Fitting a minibinder to an acidic helical face of a hemerythrin domain

How can a binder cover exposed hydrophobic side chains while satisfying the acids and amides around them? That is the problem at this helical site on the hemerythrin HHE cation binding domain-containing protein of Brachymonas denitrificans, where tryptophan and leucine sit among aspartates, glutamates and glutamines. All structures and binding outcomes here are computed predictions, not measurements.

Target sequence: MTDSKATAGNGNAAFAFLDQTHREIDAKLLRLKALADAMRDDGLTAEVRAEAAEVRAWLDTNARQHHLDEERHIFPPLLASHDAELAHTARQLTQDHGWIEQNWLEIEPSLSAAEAGNSWFDMDVLYQQIQLFLELYNDHMVLEESVAYPAASPLISGLDGQQMRAEMEQRRQKREAAAAE

Starting minibinder, 94 residues: DDDDDDDDALAAQAKRIVALARRIKILLRWAEYKADRALEYLSSGDDGDEVVENLEFVIELLESAAEVAAELVEVYEQFVEDSGGDDVFDVLRR

Predicted starting complex, target first:
């Protein structure tokens, strides 16, 4: 007896995971928005510092893993498609990852400082950096959900879908093992 | 008269118009920020590498915005032709 959900769930399980990760990113972006307001209004209280630590750590780890999922498995079939608009969208989304990650490299040191109780950063600059990060990331995920994921899903099937899920799981397991060491 | 298919296509075009406009707004805001950073580094006498890096970022963002704008013009013109001049806002409410 073969469980068809287990076999056919390659693409479905991987895309369900991608969608769930987007919901988690959405939640963290809302917390980052509230954190920026709290840092500006209340300063570096114990609650603000703990929140900065938690949000920073999650985004620093999980956003990049999610981008790798997409760059390795979602964008390549779109780039190779004979649909020029899908290929253009995939290039645009790849460029977004670069911009999001570069912006994060500017934000993360300030959140790390806040976590430690240091306010060497310019709060007005940090606030603006966070607003731009939120706006681009939100728009980026909407484009992925409305165009990229629906278009890529039928192009990823059979062996390709199994390899996608395996790679995503293995990469996270390796990262978790390294972090425990 | 094939009203259901036409309404679906018009709704998709209207949603795309709004999405392209929103993306242009985001890119332009980010380009302004990077330009401000470049000018601040220049005025403070900071490392010329930071000035150049931020200006190159401005160029990259504006090149992307120009591509999005060209796409917006095409989609908007097609919407006007396909709709016979319907209001984008009215189509989005359907």

At the start, the binder's first helix lays Ile26, Trp30 and Tyr33 across the target's Leu132 and Leu136, while its Arg23, Arg29 and Lys34 pair with target acids. The target's Trp99 is surrounded by Leu27 and Trp30 from that helix and Phe57, Glu60, Leu61 and Ser64 from the second. Each variant is made from, and compared with, the best design so far, called the incumbent.

1. How does I26L+L27M+E67Q alter the way the binder recognises the target? Predicted recognition worsens, and the starting design stays. Leu26 keeps isoleucine's contact with the target's Glu135 and Leu136 but misses Asp139, perhaps because it branches differently. Met27 still rests against target Trp99, while Gln67 gives up a faint contact with target His88. No single edit can be blamed.

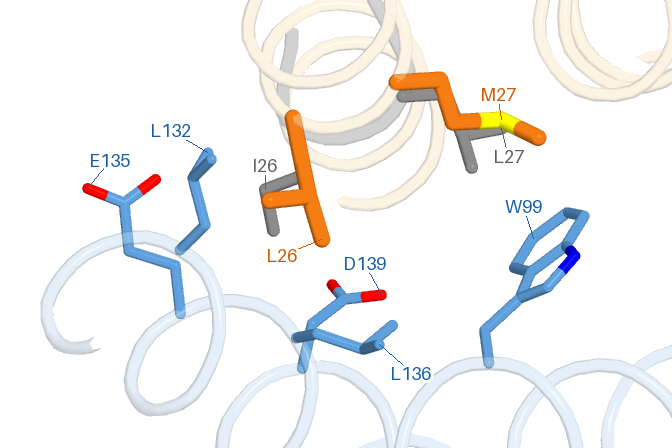
I26L+L27M beside target Trp99, Glu135, Leu136 and Asp139, with old side chains gray, new ones orange and target residues blue. The close-ups each come from a single predicted structure, whose polar contacts are dashed; the description keeps to bonds found in a majority of the models.

2. Would R16S+E60D+S64G hurt how this binder sticks to the target? Yes, it is predicted to hurt, so the edits are dropped. The shorter Asp60 still touches target Trp99 but loses glutamate's hydrogen bonds to that residue and Gln95. Gly64 has no side chain to set against the ring, and Ser16 loses a marginal contact with target Glu85. Lost reach is a plausible common cause.

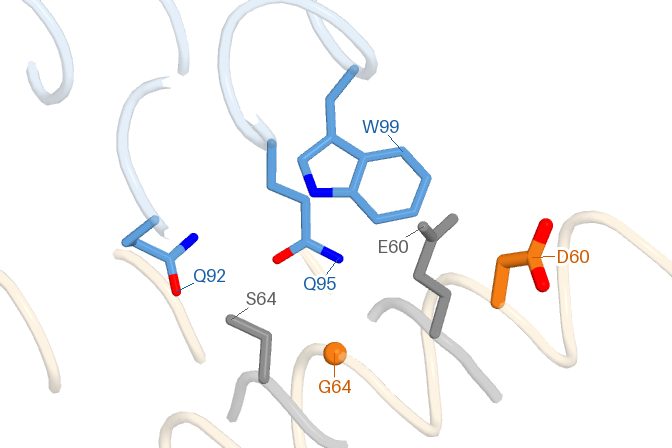
E60D+S64G with target Gln92, Gln95 and Trp99.

3. If E67D+V68K+Q78K were the only difference from the incumbent, would binding remain the same? No, it is predicted to increase, and this variant becomes the incumbent. On the second helix, Asp67 turns a glancing contact with target His88 into a hydrogen bond. Lys68 lies along target Gln92 and hydrogen-bonds to it, where valine hardly reaches, though binder Arg23 stops packing there. Lys78 makes no lasting contact. The new polar pairings may explain the gain.

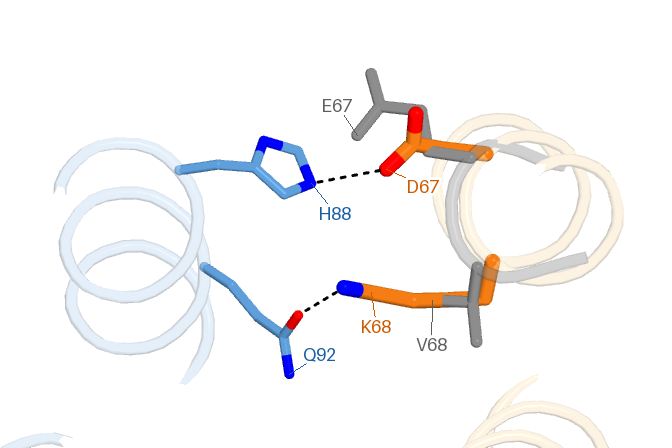
V68K+E67D with target His88 and Gln92.

4. How does Y33K+L61Q+K68R alter recognition of the target? Modelled recognition worsens sharply, and the incumbent stands. Tyr33 covers the target's Gln128, Gln129 and Leu132 and hydrogen-bonds to Gln129, whereas Lys33 only grazes Leu132. Gln61 and Arg68 preserve their predecessors' contacts, so the missing ring is the likeliest cause, although binder Asp67 also loses its bond to target His88.

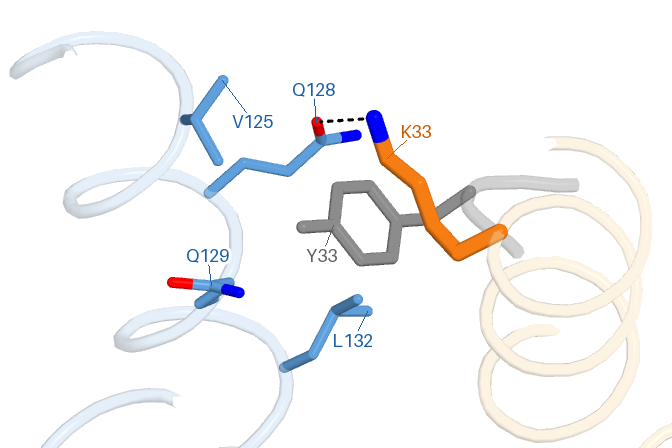
Y33K with target Val125, Gln128, Gln129 and Leu132.

5. Would R23L+F57A+E60Y hurt the binder's hold? Yes, it is predicted to hurt badly, and the variant is set aside. The binder adopts a different pose, with Leu23 against the target's Asp124, Val125 and Gln128 in place of arginine's salt bridges to Asp96 and Asp139. Ala57 and Tyr60 both leave target Trp99 and find no stable partner. Removing charge pairing and ring packing together probably leaves too little to fix the original orientation.

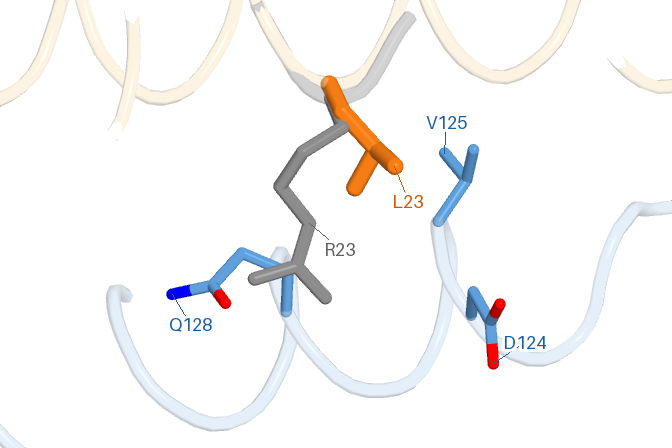
R23L near target Asp124, Val125 and Gln128, with the old binder superimposed on the new pose.

6. If only I26R+F57Q+K68Y changed, would binding remain the same? No, it is expected to fall steeply, so nothing is kept. Arg26 forms a salt bridge with target Asp139 while binder Arg23 loses its own, suggesting competition for the acid. Gln57 loses phenylalanine's packing against target Trp99 and only brushes Gln102. Tyr68 touches target Gln92 without lysine's hydrogen bond, and the bond to target His88 disappears. New contacts from binder Arg22 and Glu71 apparently fail to compensate.

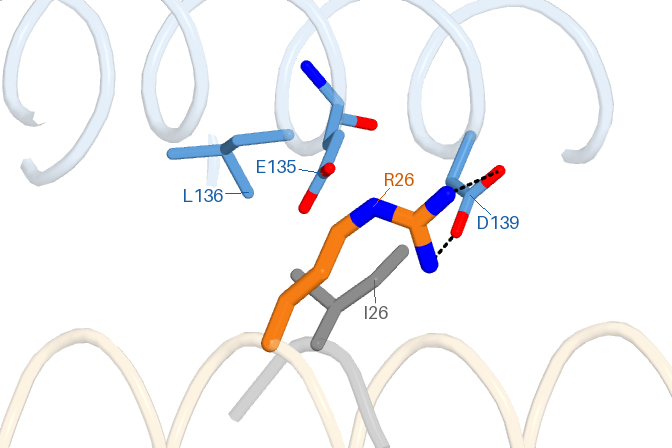
I26R with target Glu135, Leu136 and Asp139.

7. What does R22F+R23K+D67P do to recognition? Predicted recognition becomes much worse, and the incumbent remains. The variant cannot be placed reliably, so its contacts offer no explanation. Lysine may not span the target's Asp96 and Asp139 as arginine's broad charged group does. Proline removes the side chain bonded to target His88 and may distort the second helix, while Phe22 removes a positive charge near target Asp139.

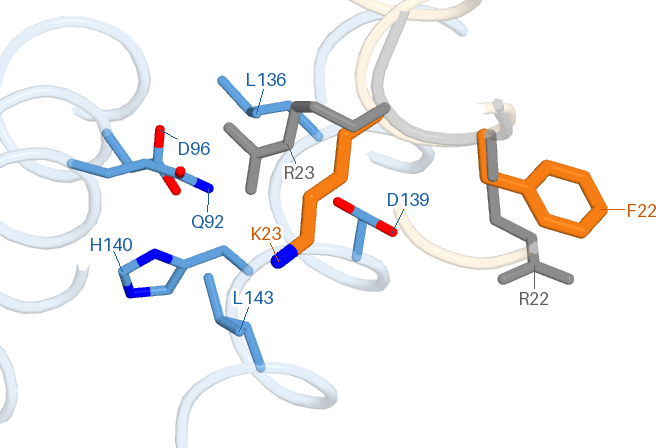
R23K+R22F near target Asp96, Asp139 and Leu143, with the variant superimposed on the earlier pose.

8. Would R23Q+W30M+F57I hurt how the binder sticks? Yes, the predicted damage is large, and the variant is discarded. No dependable bound arrangement emerges. Gln23 removes the charge facing the target's Asp96 and Asp139, while Met30 and Ile57 replace aromatic rings beside target Trp99. This result alone cannot separate the loss of charge from the change in packing.

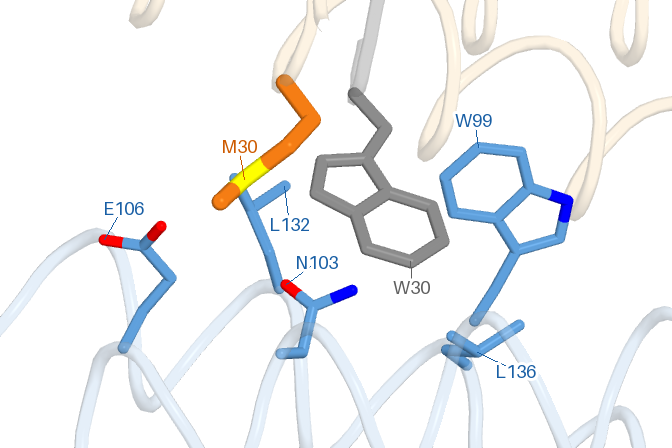
W30M with target Trp99, Asn103, Leu132 and Leu136.

9. With R16K+R23E+L27N as the only difference, would binding stay the same? No, computed binding decreases greatly, and the incumbent holds. The variant's position is uncertain, so any reason is an inference. Glu23 would bring a negative charge to the target's Asp96 and Asp139, and Asn27 would put a polar amide where leucine meets target Trp99. Whether Lys16 could keep the incumbent's salt bridge to target Glu85 is unknown.

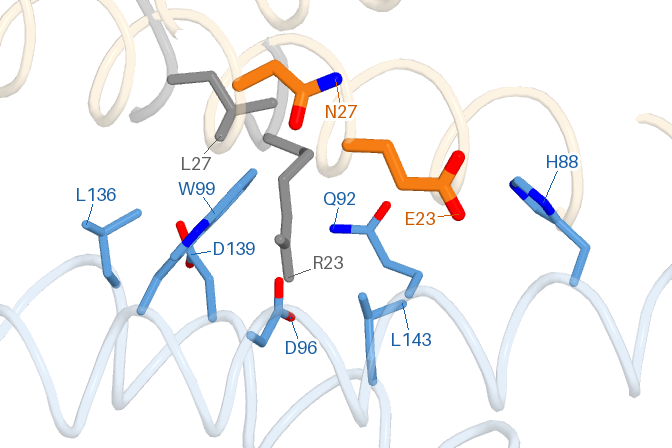
R23E+L27N with target Asp96, Trp99 and Asp139.

10. How does W30M+F57I+L61Q alter the way the binder recognises the target? Predicted recognition improves, making this the new incumbent. Met30 keeps tryptophan's contacts with the target's Trp99, Leu132 and Leu136, but not Asn103. Ile57 retains target Gln102, and Gln61 stays against Trp99, though binder positions 57 and 64 leave that ring. Binder Lys34 gains a hydrogen bond to target Gln102, perhaps because smaller neighbours make room. Variant 8 shares W30M+F57I, so that pair's effect appears to depend on keeping Arg23, adding Gln61, or both.

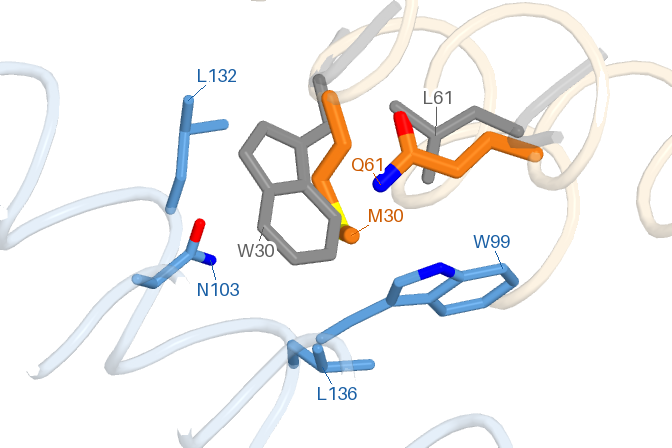
W30M+L61Q with target Trp99, Asn103, Leu132 and Leu136.

11. Would L27M+Y33N+K34N loosen the binder's grip? Yes, severely according to the prediction, so the edits are not retained. Asn33 merely skims target Leu132, losing tyrosine's packing and its hydrogen bond to Gln129. Asn34 still bonds to target Gln102 but, being neutral, cannot form the salt bridge to Glu106. Met27 remains on target Trp99, while binder Asp67 loses its bond to His88. The lost ring and lost charge may both contribute.

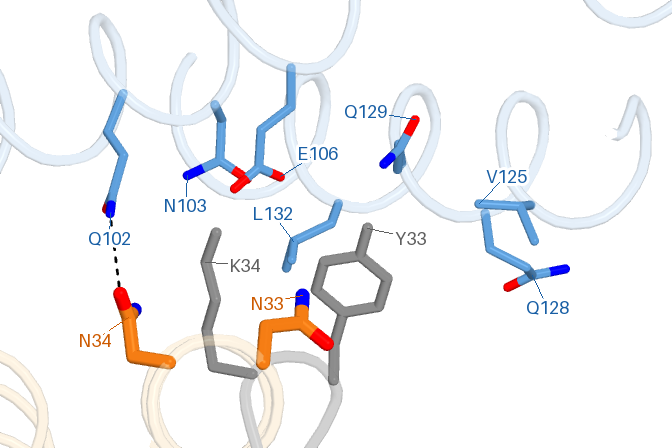
Y33N+K34N with target Gln102, Glu106, Gln129 and Leu132.

12. If A12N+R23Q+I26T were the only difference, would binding remain the same? Yes, it is predicted to stay about the same, and the incumbent is kept. Gln23 trades salt bridges for a hydrogen bond to target Asp96 and packing against Leu136 and Asp139. Thr26 hydrogen-bonds to target Glu135 and touches Leu132 and Leu136. Binder Tyr33 loses much of its contact, but Asn12, Arg16 and Ala19 gain packing across the target's Asp139, Leu143, Ser146 and Val147. Gains early in the first helix may offset losses further along.

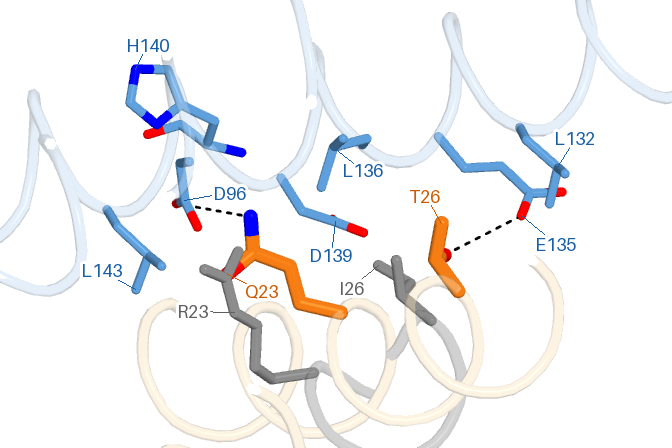
R23Q+I26T with target Asp96, Glu135, Leu136 and Asp139.

13. How does L27F+E60L+E71D change recognition? It worsens greatly in the prediction, and the variant is dropped. Phe27, although larger than leucine, scarcely meets target Trp99. Leu60 lies against that ring but cannot accept its hydrogen bond, and binder Lys34 and Ile57 lose their contacts with target Gln102. Asp71 just reaches target His88, and any relief of Glu71's repulsion from target Glu85 seems outweighed by a poorer fit around Trp99.

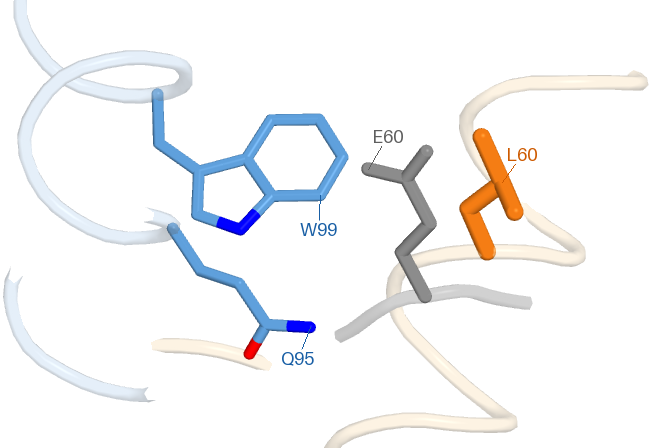
E60L with target Gln95 and Trp99.

14. Would R37K+I57T+D67I hurt how the binder sticks? No, little effect is predicted, and the incumbent stays. Position 37 has no consistent target partner with either side chain. Thr57 only grazes the target's Trp99 and Gln102, Ile67 gives up the hydrogen bond to target His88, and binder Met30 leaves target Leu132. The contacts do not explain why these losses cost so little, but they appear tolerable in this design.

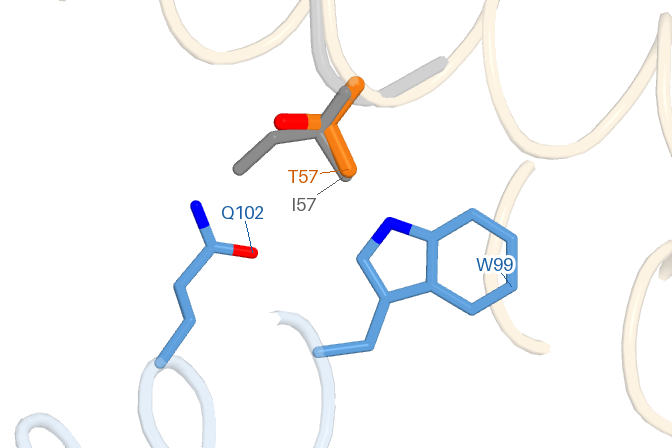
I57T with target Trp99 and Gln102.

15. If the incumbent differed only by R16K+L27Y+Y33T, would binding remain the same? No, it is expected to decrease sharply, and the edits are rejected. Lys16 loses the salt bridge to target Glu85, and Thr33 keeps only a trace of contact with target Leu132. Tyr27 stays on target Trp99 and adds hydrogen bonds to Gln92 and Asp96, while binder Ser64 bonds to target Gln95. However, binder Lys34 and Ile57 let go of target Gln102. The added hydrogen bonds seem not to repay what is lost.

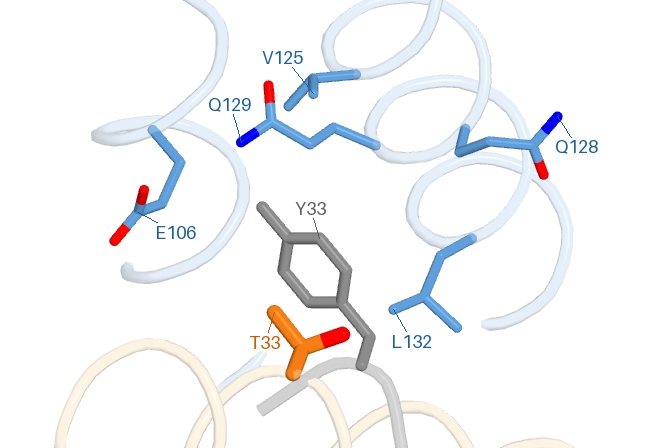
Y33T with target Gln128, Gln129 and Leu132.

The best design is variant 10, which carries E67D+V68K+Q78K and W30M+F57I+L61Q. It is predicted to bind better than the start, and its interface is modelled with confidence.

Final sequence: DDDDDDDDALAAQAKRIVALARRIKILLRMAEYKADRALEYLSSGDDGDEVVENLEIVIEQLESAADKAAELVEVYEKFVEDSGGDDVFDVLRR

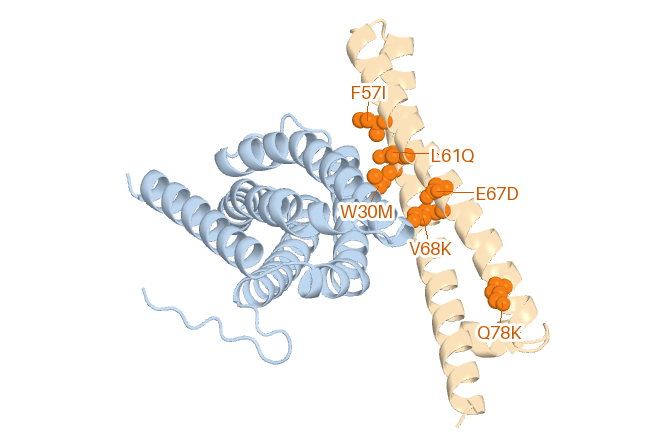
The whole final complex, with the target pale blue, the binder pale orange and side chains that differ from the start as orange spheres.

What does this target want from a binder? The predictions favor close, mostly aliphatic packing over the target's Trp99, Leu132 and Leu136, supplied by binder Ile26, Leu27 and Met30, with Gln61 alongside and Glu60 hydrogen-bonding to the tryptophan. They also favor tyrosine at binder position 33, offering both a ring and a hydroxyl to the patch around target Gln129. Every variant replacing Leu27, Tyr33 or Glu60 fares worse, though always with other edits present.

Around this core, the predictions favor positive side chains opposite acids: binder Arg23 with target Asp96 and Asp139, and likewise Arg16 with Glu85, Arg29 with Glu135 and Lys34 with Glu106. Glutamine at binder position 23 is tolerated only in a variant that gains packing elsewhere. Binder Lys68 and Asp67 provide polar partners for target Gln92 and His88, although positions 67 and 57 appear more forgiving. The predictions argue against an acid at binder position 23, a proline within the second helix, bulky rings at 27, small or charged replacements at 33, and side chains at 60 that give up the hydrogen bond to target Trp99.